Biochemist: The target is the ATPase component of a bacterial ABC-type branched-chain amino acid transport system.

Target sequence: MSENGENPGNGTPEGPDEAKQRRAEEALRDDPLIGEAIMTASGITKRFGGLVAVNAVDFTIPERAIVSLIGPNGAGKTTFFNMVSGLLGPTEGSFVFRGEDVTKKKAHERARMGIGRTFQNIRLFGTMSVVDNVLTGMHTRLRGRILGAILGLPGTRREEREALDRAEELLAFVGIRARQTFAKNLSYGDQRRLEIARALAGEPKLLLLDEPTAGMNPQETARLTQLIGRLRDEMNISILLIEHEMKVVMSISDRVTVLDHGEKISEGLPAEVREDPKVIEAYLGTAKTG

Starting binder: DEDDEFEEEEEIFIEIQLMRLLLVKAISKILKNVKLSPKKGVKIKKLVDKIYDAVDDGDITMEEFQKKLEELEKEAKKD

Predicted structure:
């Protein structure tokens, strides 16, 4: 392996697959090249009355990496995750996404900037078709085309067919066959995959997944884990997810960040985090701290 | 509480997604049934842009949105 392509002195250019591998390895090593971050959170704090749910958290999502956010129940994971998405505003601190301060941007504005998401509970339009649910995610693509059609530009039917074709591509990518039915008639696992397809329809650069494997058996979990890896690798998407199963975290994550009592207590490679004494102590917790 | 605030904003986000699709479908229906002159097209585009902006800003309820869709259809059918 190492001998090929490095002799004869006029080295072979790095191919696309090799570049992808190198980027993944850099992310796994927690490379300090922060300039490659797609999102940076600085000093993020959230208070609800007298409760400090998240306290001065610094956080970075590298480009084209899968970052898992883990911690005990009540650690502030969901609160922090919702602040990344813009569903919840921070009390203090800032978010920078792709070089722009997004701290005061609402969720729908962040979605237009490339932050897509799914939700912890299924949030499909159950009485709409599978395809129509995917189409609700195509906000940027459809606006420009329909405005052109109003002005009399040609191709309205072609543009409709192109949107439907894209929706079908996304459904195939996530593994959904049943396109002719209402979303509520899909299995739980397929409803999860449909939510991902809808989020992908917005052409995100950062995808937020809230406990995507929750309620799945091991086979379904493995299939979804493979899909999430394909999102990073084939669509060049950065991913932030909340997970509670260490097996999933170890198999999927490039980096792991751990919260406990609203504070970041550890981060790094999955293996390093798993063995961190602070992480082990946080999950053991104590009934007597109550 | 924290969960209640999150759930309300989540519903707004989801409704925005639905309104966008409904607007696209309403406009497609109009264009199937009505030929727009260039002057009418510019007027309709301006109305549609205003609706999109209101939806994207989260400044419109579903009831208000439906009323605006009805007004849009009416305007498109005028001579």
């Amino acid at each position: 392996m190492s001998e090929n392509g490095e002799n004869p002195g006029n080295g072979t250019p790095e191919g696309p697959d090799e570049a992808k591998q190198r980027r993944a390895e850099e992310a796994l090593r927690d490379d300090p090249l922060i300039g490659e971050a797609i999102m940076t959170a600085s000093g993020i704090t959230k208070r609800f009355g007298g409760l400090v749910a998240v306290n001065a958290v610094d956080f970075t999502i590298p480009e084209r990496a899968i970052v898992s956010l883990i911690g005990p129940n009540g650690a502030g994971k969901t609160t922090f995750f919702n602040m990344v998405s813009g569903l919840l505003g921070p009390t203090e601190g800032s978010f920078v996404f792709r070089g722009e301060d997004v701290t005061k941007k609402k969720a729908h504005e962040r979605a237009r900037m490339g932050i897509g998401r799914t939700f912890q509970n299924i949030r499909l339009f159950g009485t709409m078709s599978v395809v129509d649910n995917v189409l609700t995610g195509m906000h940027t693509r459809l606006r420009g085309r329909i405005l052109g059609a109003i002005l009399g530009l040609p191709g309205t039917r072609r543009e409709e067919r192109e949107a439907l074709d894209r929706a079908e591509e996304l459904l195939a990518f996530v593994g959904i066959r049943a396109r002719q039915t209402f979303a509520k008639n899909l299995s739980y696992g397929d409803q999860r995959r449909l939510e991902i397809a809808r989020a992908l329809a917005g052409e995100p650069k950062l995808l937020l997944l809230d406990e995507p494997t929750a309620g799945m058996n091991p086979q379904e979990t493995a299939r979804l884990t493979q899909l999430i890896g394909r999102l990073r690798d084939e669509m060049n998407i950065s991913i932030l997810l909340i997970e509670h199963e260490m097996k999933v975290v170890m198999s999927i994550s490039d980096r792991v960040t751990v919260l406990d009592h609203g504070e970041k207590i550890s981060e790094g490679l999955p293996a390093e985090v798993r063995e961190d004494p602070k992480v082990i102590e946080a999950y053991l917790g104590t009934a007597k701290t109550g | 509480d924290e969960d209640d605030e999150f759930e309300e904003e989540e519903e707004i986000f989801i409704e925005i997604q639905l309104m966008r699709l409904l607007l696209v479908k309403a406009i497609s229906k109009i264009l199937k049934n009505v030929k727009l002159s260039p002057k009418k097209g510019v007027k309709i585009k301006k109305l549609v842009d205003k609706i999109y902006d209101a939806v994207d800003d989260g400044d419109i309820t579903m009831e208000e949105f439906q009323k605006k869709l009805e007004e849009l259809e009416k305007e498109a059918k005028k001579d």

Structural biologist: All structures and outcomes here are computed predictions, with no experimental confirmation.

Biochemist: What comes of giving the binder glutamine in place of Glu10, leucine in place of Val24 and alanine in place of Ile44?

Structural biologist: Glu10 touches target Phe119 and forms a salt bridge with Arg123; Val24 and Ile44 meet target Leu142 and Ile150, respectively. Predicted binding is about unchanged, so the starting design remains the parent. Gln10 keeps the packing without the bridge, Leu24 shifts to target Ile146, and Ala44 hardly reaches Ile150.

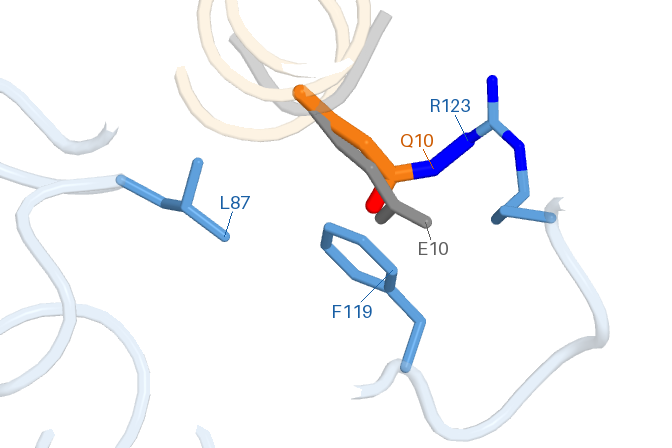
Glutamine (orange) in place of Glu10 (gray), with target Leu87, Phe119 and Arg123 (blue). The close-ups each come from a single predicted structure, whose polar contacts are dashed; the description keeps to bonds found in a majority of the models.

Biochemist: And lysine in place of Glu5, arginine in place of Gln17 and lysine in place of Asp56?

Structural biologist: Glu5 rests on target Leu88, and Gln17 grazes target Thr136, Gly137 and His139. Asp56 pairs with target Arg112 and Arg143. This design is predicted to bind far worse and is dropped. It cannot be placed reliably, so its contacts are unknown, but added positive charge near those arginines may be repulsive.

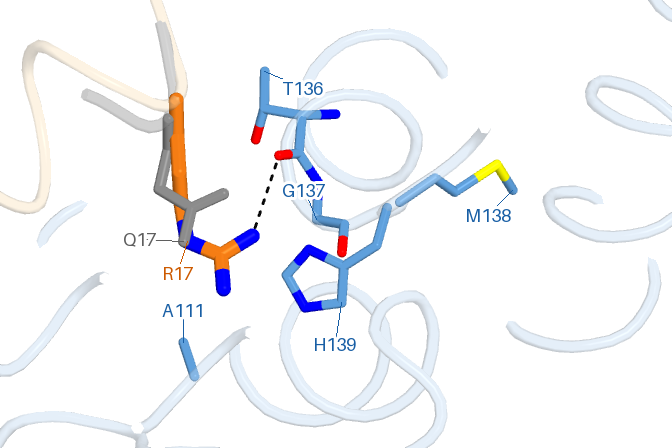
Arginine in place of Gln17, with target Thr136, Gly137 and His139.

Biochemist: What about phenylalanine in place of Gln17 and valine in place of Lys45?

Structural biologist: Gln17 has only those light contacts, while Lys45 lies against target Leu151. The step is computed to be neutral, and the parent stays. Phe17 reaches target Phe125, Thr136 and Arg198, and Val45 adds target Leu147 and Ile150. Losses elsewhere, including Asp56's bridge to target Arg143, may offset that packing.

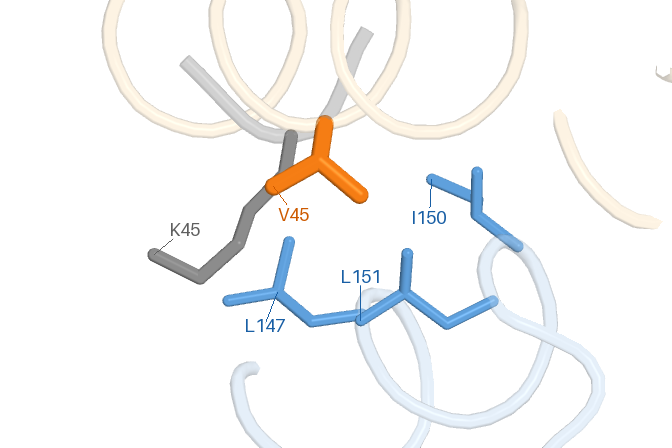
Valine in place of Lys45, with target Leu147, Ile150 and Leu151.

Biochemist: Alanine in place of Leu21, with glutamate in place of Asp57?

Structural biologist: Leu21 sits against target Asp132 and Thr136; Asp57 brushes target His108. Expected binding is similar, so neither substitution is kept. Ala21 touches target Met128 and Thr136. Glu57 pairs with target Arg112 but approaches Glu109, so attraction and repulsion may cancel.

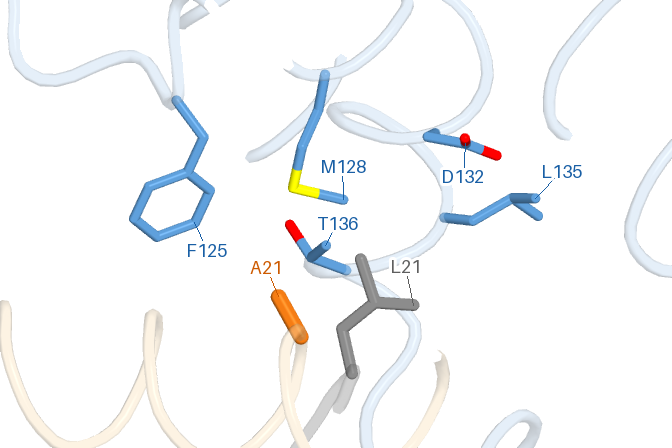
Alanine in place of Leu21, with target Met128, Asp132 and Thr136.

Biochemist: How about valine in place of Ile44 and phenylalanine in place of Tyr52, on the binder's second helix?

Structural biologist: Ile44 contacts target Ile150, and Tyr52 lies on target Arg143 and Ile146. The pair is computed to be favorable, giving a new parent. Both positions keep their partners, and binder Val24 gains target Ile146. Shedding the hydroxyl may suit this greasy patch, though the contacts do not clearly explain the gain.

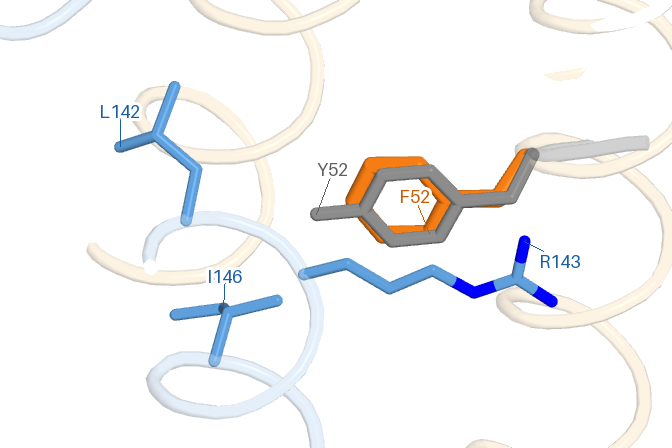
Phenylalanine in place of Tyr52, with target Leu142, Arg143 and Ile146.

Biochemist: What follows from methionine in place of Leu21, glutamate in place of Ser28 and asparagine in place of Asp57?

Structural biologist: In this parent, Leu21 touches target Met128, Asp132 and Thr136, while Ser28 and Asp57 skim target Ile146 and His108, respectively. The result is expected to be a stronger binder, and all three carry forward. Flexible Met21 trades Asp132 for target Leu135 and Leu142. Glu28 bridges to target Arg145 despite nearby Glu160, and Asn57 stays peripheral. Both hydrophobic fit and charge pairing could contribute.

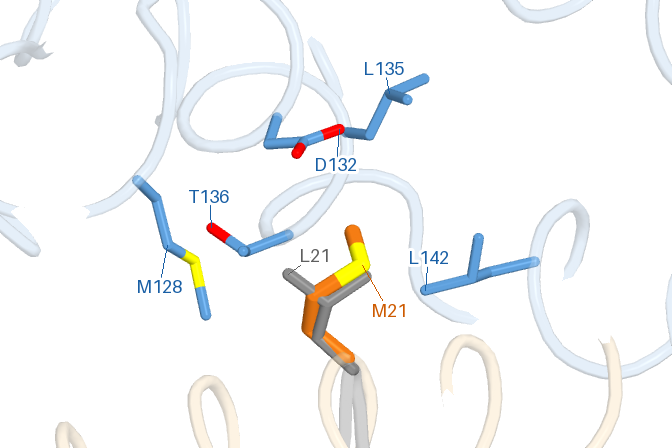
Methionine in place of Leu21, with target Met128, Leu135, Thr136 and Leu142.

Biochemist: And methionine in place of Glu10, tyrosine in place of Ile14 and leucine in place of Val24?

Structural biologist: Glu10 and Ile14 both engage target Phe119 and Arg123, with Ile14 also reaching Phe125. Val24 meets target Ile146. The combination is computed to be strongly unfavorable and is discarded. Met10 retains packing and Leu24 adds target Leu142, but Tyr14 loses Phe125, and salt bridges from binder positions 10, 11 and 28 disappear. Since an earlier step tolerates Leu24 and an uncharged position 10, the bulky tyrosine is the likeliest cause, though it is not isolated.

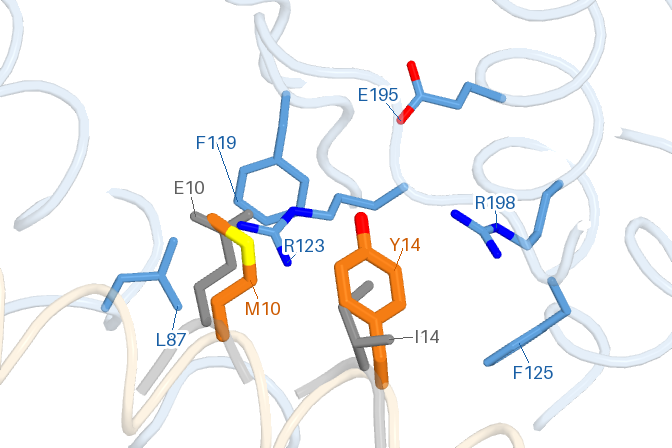
Tyrosine in place of Ile14 and methionine in place of Glu10, with target Phe119, Arg123 and Phe125.

Biochemist: What about threonine in place of Asp4, leucine in place of Val42 and alanine in place of Lys45?

Structural biologist: Asp4 has no lasting contact, Val42 grazes target Leu151, and Lys45 leans on target Leu147 and Leu151. Modelled binding holds level, leaving the parent in place. Thr4 and Leu42 remain marginal, while Ala45 touches target Ile150 and Leu151, suggesting that the lysine's charge is dispensable.

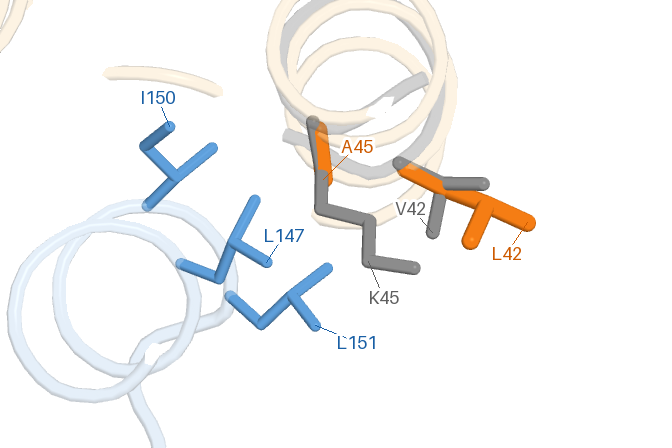
Alanine in place of Lys45 and leucine in place of Val42, with target Leu147, Ile150 and Leu151.

Biochemist: Valine in place of Phe6, valine in place of Ile27 and alanine in place of Gly41?

Structural biologist: Phe6 covers target Asn82 and Leu87, Ile27 meets target Ile146 and Ile150, and Gly41 scarcely reaches target Ile150 and Leu151. This design is predicted to bind better and becomes the parent. Both valines keep the old partners, Val6 and binder Glu2 gain target Leu88, and Ala41 settles against Ile150. Binder Glu5 loses a bridge to target Lys46. Closer packing may help, as may alanine's greater preference for helices, but the credit cannot be divided.

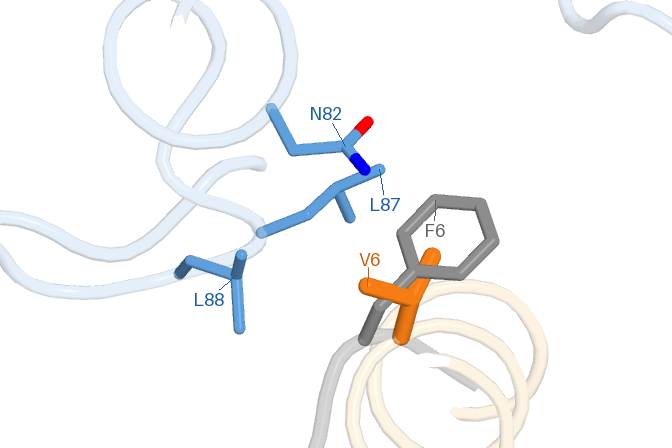
Valine in place of Phe6, with target Asn82, Leu87 and Leu88.

Biochemist: How do phenylalanine in place of Lys25, asparagine in place of Asp53 and serine in place of Gly58 fare?

Structural biologist: Lys25 pairs with target Asp132, Asp53 pairs with target Arg143, and Gly58, in a loop, brushes target His108. They are predicted to make little difference and are not retained. Phe25 lies against target Met128 and Asp132, Asn53 hydrogen-bonds to Arg143, and Ser58 finds no stable partner. The new contacts may compensate for the lost bridges.

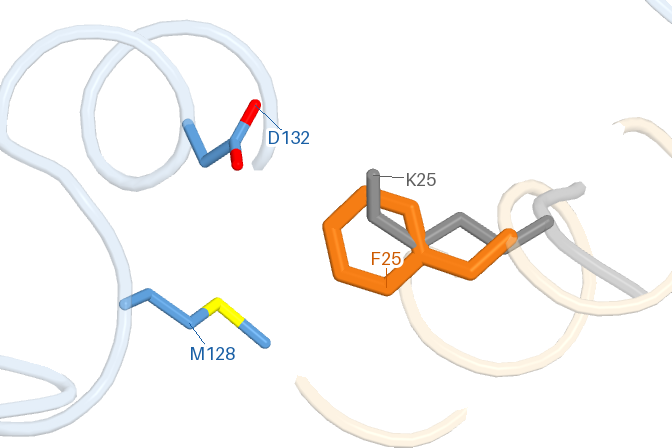
Phenylalanine in place of Lys25, with target Met128 and Asp132.

Biochemist: And leucine in place of Asp3, with methionine in place of Phe13?

Structural biologist: Asp3 makes no consistent contact, whereas Phe13 nestles among target Ala107, His108, Ala111 and Phe119. The variant is expected to bind about as well, so the parent stands. Leu3 stays unengaged, and Met13 exchanges Ala111 for target Arg117. Another sizeable hydrophobic side chain can apparently stand in for the ring.

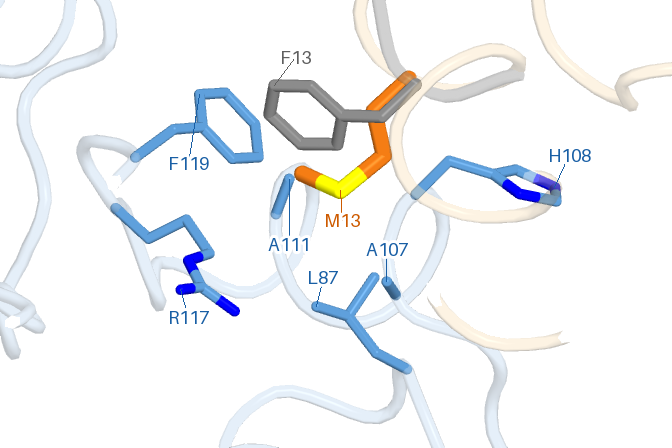
Methionine in place of Phe13, with target Ala107, His108, Arg117 and Phe119.

Biochemist: What of glutamine in place of Phe13, tyrosine in place of Val24 and isoleucine in place of Phe52?

Structural biologist: Phe13 occupies that same site, Val24 touches target Leu142 and Ile146, and Phe52 spans target Arg143 and Ile146. This is expected to be a weaker binder and is set aside. Gln13 loses target His108 and Ala111, and Ile52 loses Ile146. Tyr24 adds target Arg145 and a hydrogen bond to Glu160, but binder Glu28 and Asp56 lose their salt bridges. Thinner packing or crowding by tyrosine could be responsible.

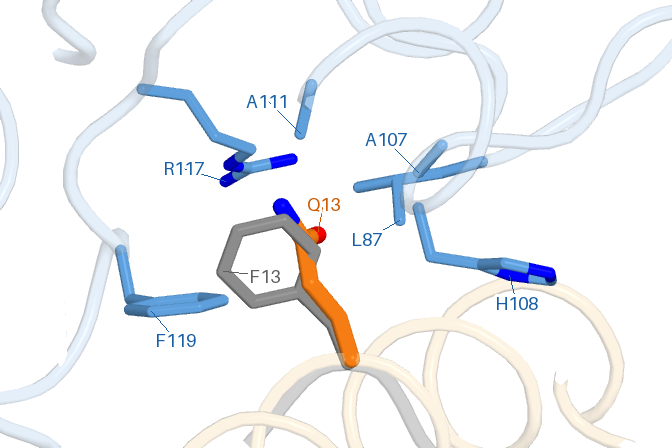
Glutamine in place of Phe13, with target Ala107, His108, Ala111 and Phe119.

Biochemist: Arginine in place of Glu5, leucine in place of Val27 and glutamine in place of Asp56?

Structural biologist: Glu5 touches target Leu88, Val27 meets target Ile146 and Ile150, and Asp56 bridges to target Arg143. The step is computed to be unfavorable, so the parent stays. Arg5 disengages, Leu27 keeps its partners, and Gln56 rests on target Arg112 without the Arg143 bridge. Binder Glu2 also loses its hydrogen bond to target Thr79. Both steps that remove Glu5 and Asp56 fare poorly, hinting that at least one acid matters.

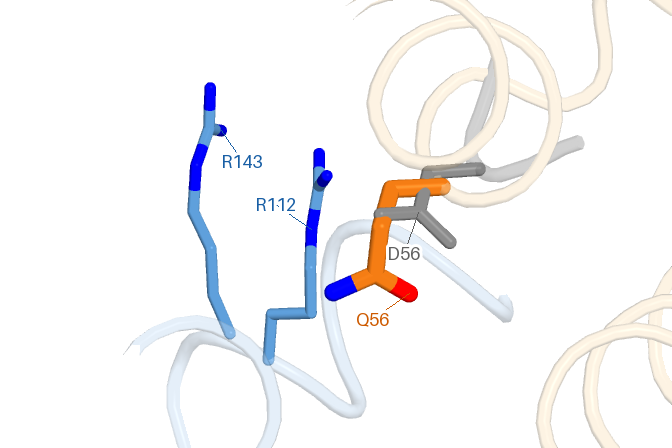
Glutamine in place of Asp56, with target Arg112 and Arg143.

Biochemist: What about glutamine in place of Ile14, proline in place of Gln17 and serine in place of Asp49?

Structural biologist: Ile14 contacts target Phe119, Arg123 and Phe125, and Gln17 now shares Phe125. Asp49 pairs with target Arg143 and touches Leu147. The design is predicted to bind worse and is not kept. Gln14 and Pro17 both lose Phe125, with proline meeting target Thr136 instead, and Ser49 only hydrogen-bonds to Arg143. Lost packing may be to blame, and proline may distort the first helix.

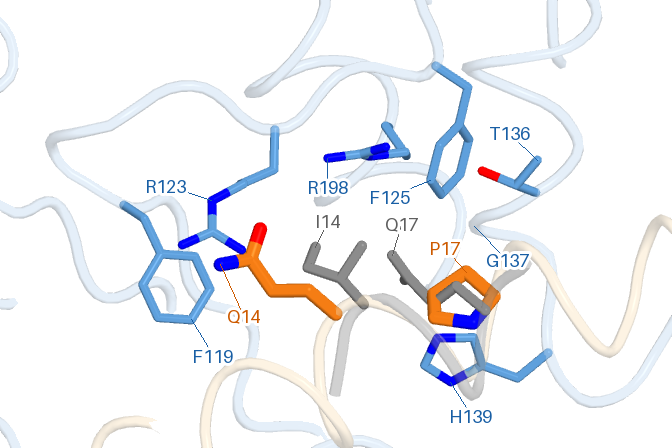
Glutamine in place of Ile14 and proline in place of Gln17, with target Phe119, Arg123, Phe125 and Thr136.

Biochemist: Which design is best overall?

Structural biologist: The parent carrying Val6, Met21, Val27, Glu28, Ala41, Val44, Phe52 and Asn57. It is predicted to bind far better than the start, with a confidently modelled interface.

Its sequence: DEDDEVEEEEEIFIEIQLMRMLLVKAVEKILKNVKLSPKKAVKVKKLVDKIFDAVDNGDITMEEFQKKLEELEKEAKKD

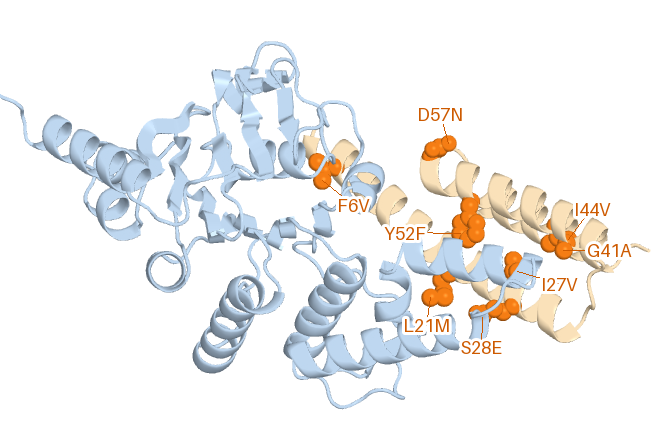
The whole final complex, with the target pale blue, the binder pale orange and side chains that differ from the start as orange spheres.

Biochemist: So what does this target want from a binder?

Structural biologist: The predictions favor a hydrophobic face edged with acids, though grouped substitutions leave individual preferences as inferences. On the first helix, that means compact Val6 by target Leu87 and Leu88, phenylalanine or methionine at 13 by target Ala107 and Phe119, Ile14 on target Phe125, and Met21 reaching target Leu135 and Leu142. Modest nonpolar side chains at binder positions 24, 27, 41 and 44, together with Phe52, cover the target patch around Ile146 and Ile150.

At the edges, the predictions favor Glu28 facing target Arg145 and aspartates at 49 and 56 facing target Arg143, while the charges at binder positions 10, 25, 45 and 53 appear replaceable. They disfavor combinations that put tyrosine or glutamine at 14, glutamine at 13 or proline within the first helix, or that replace Glu5 and Asp56 while adding positive charge.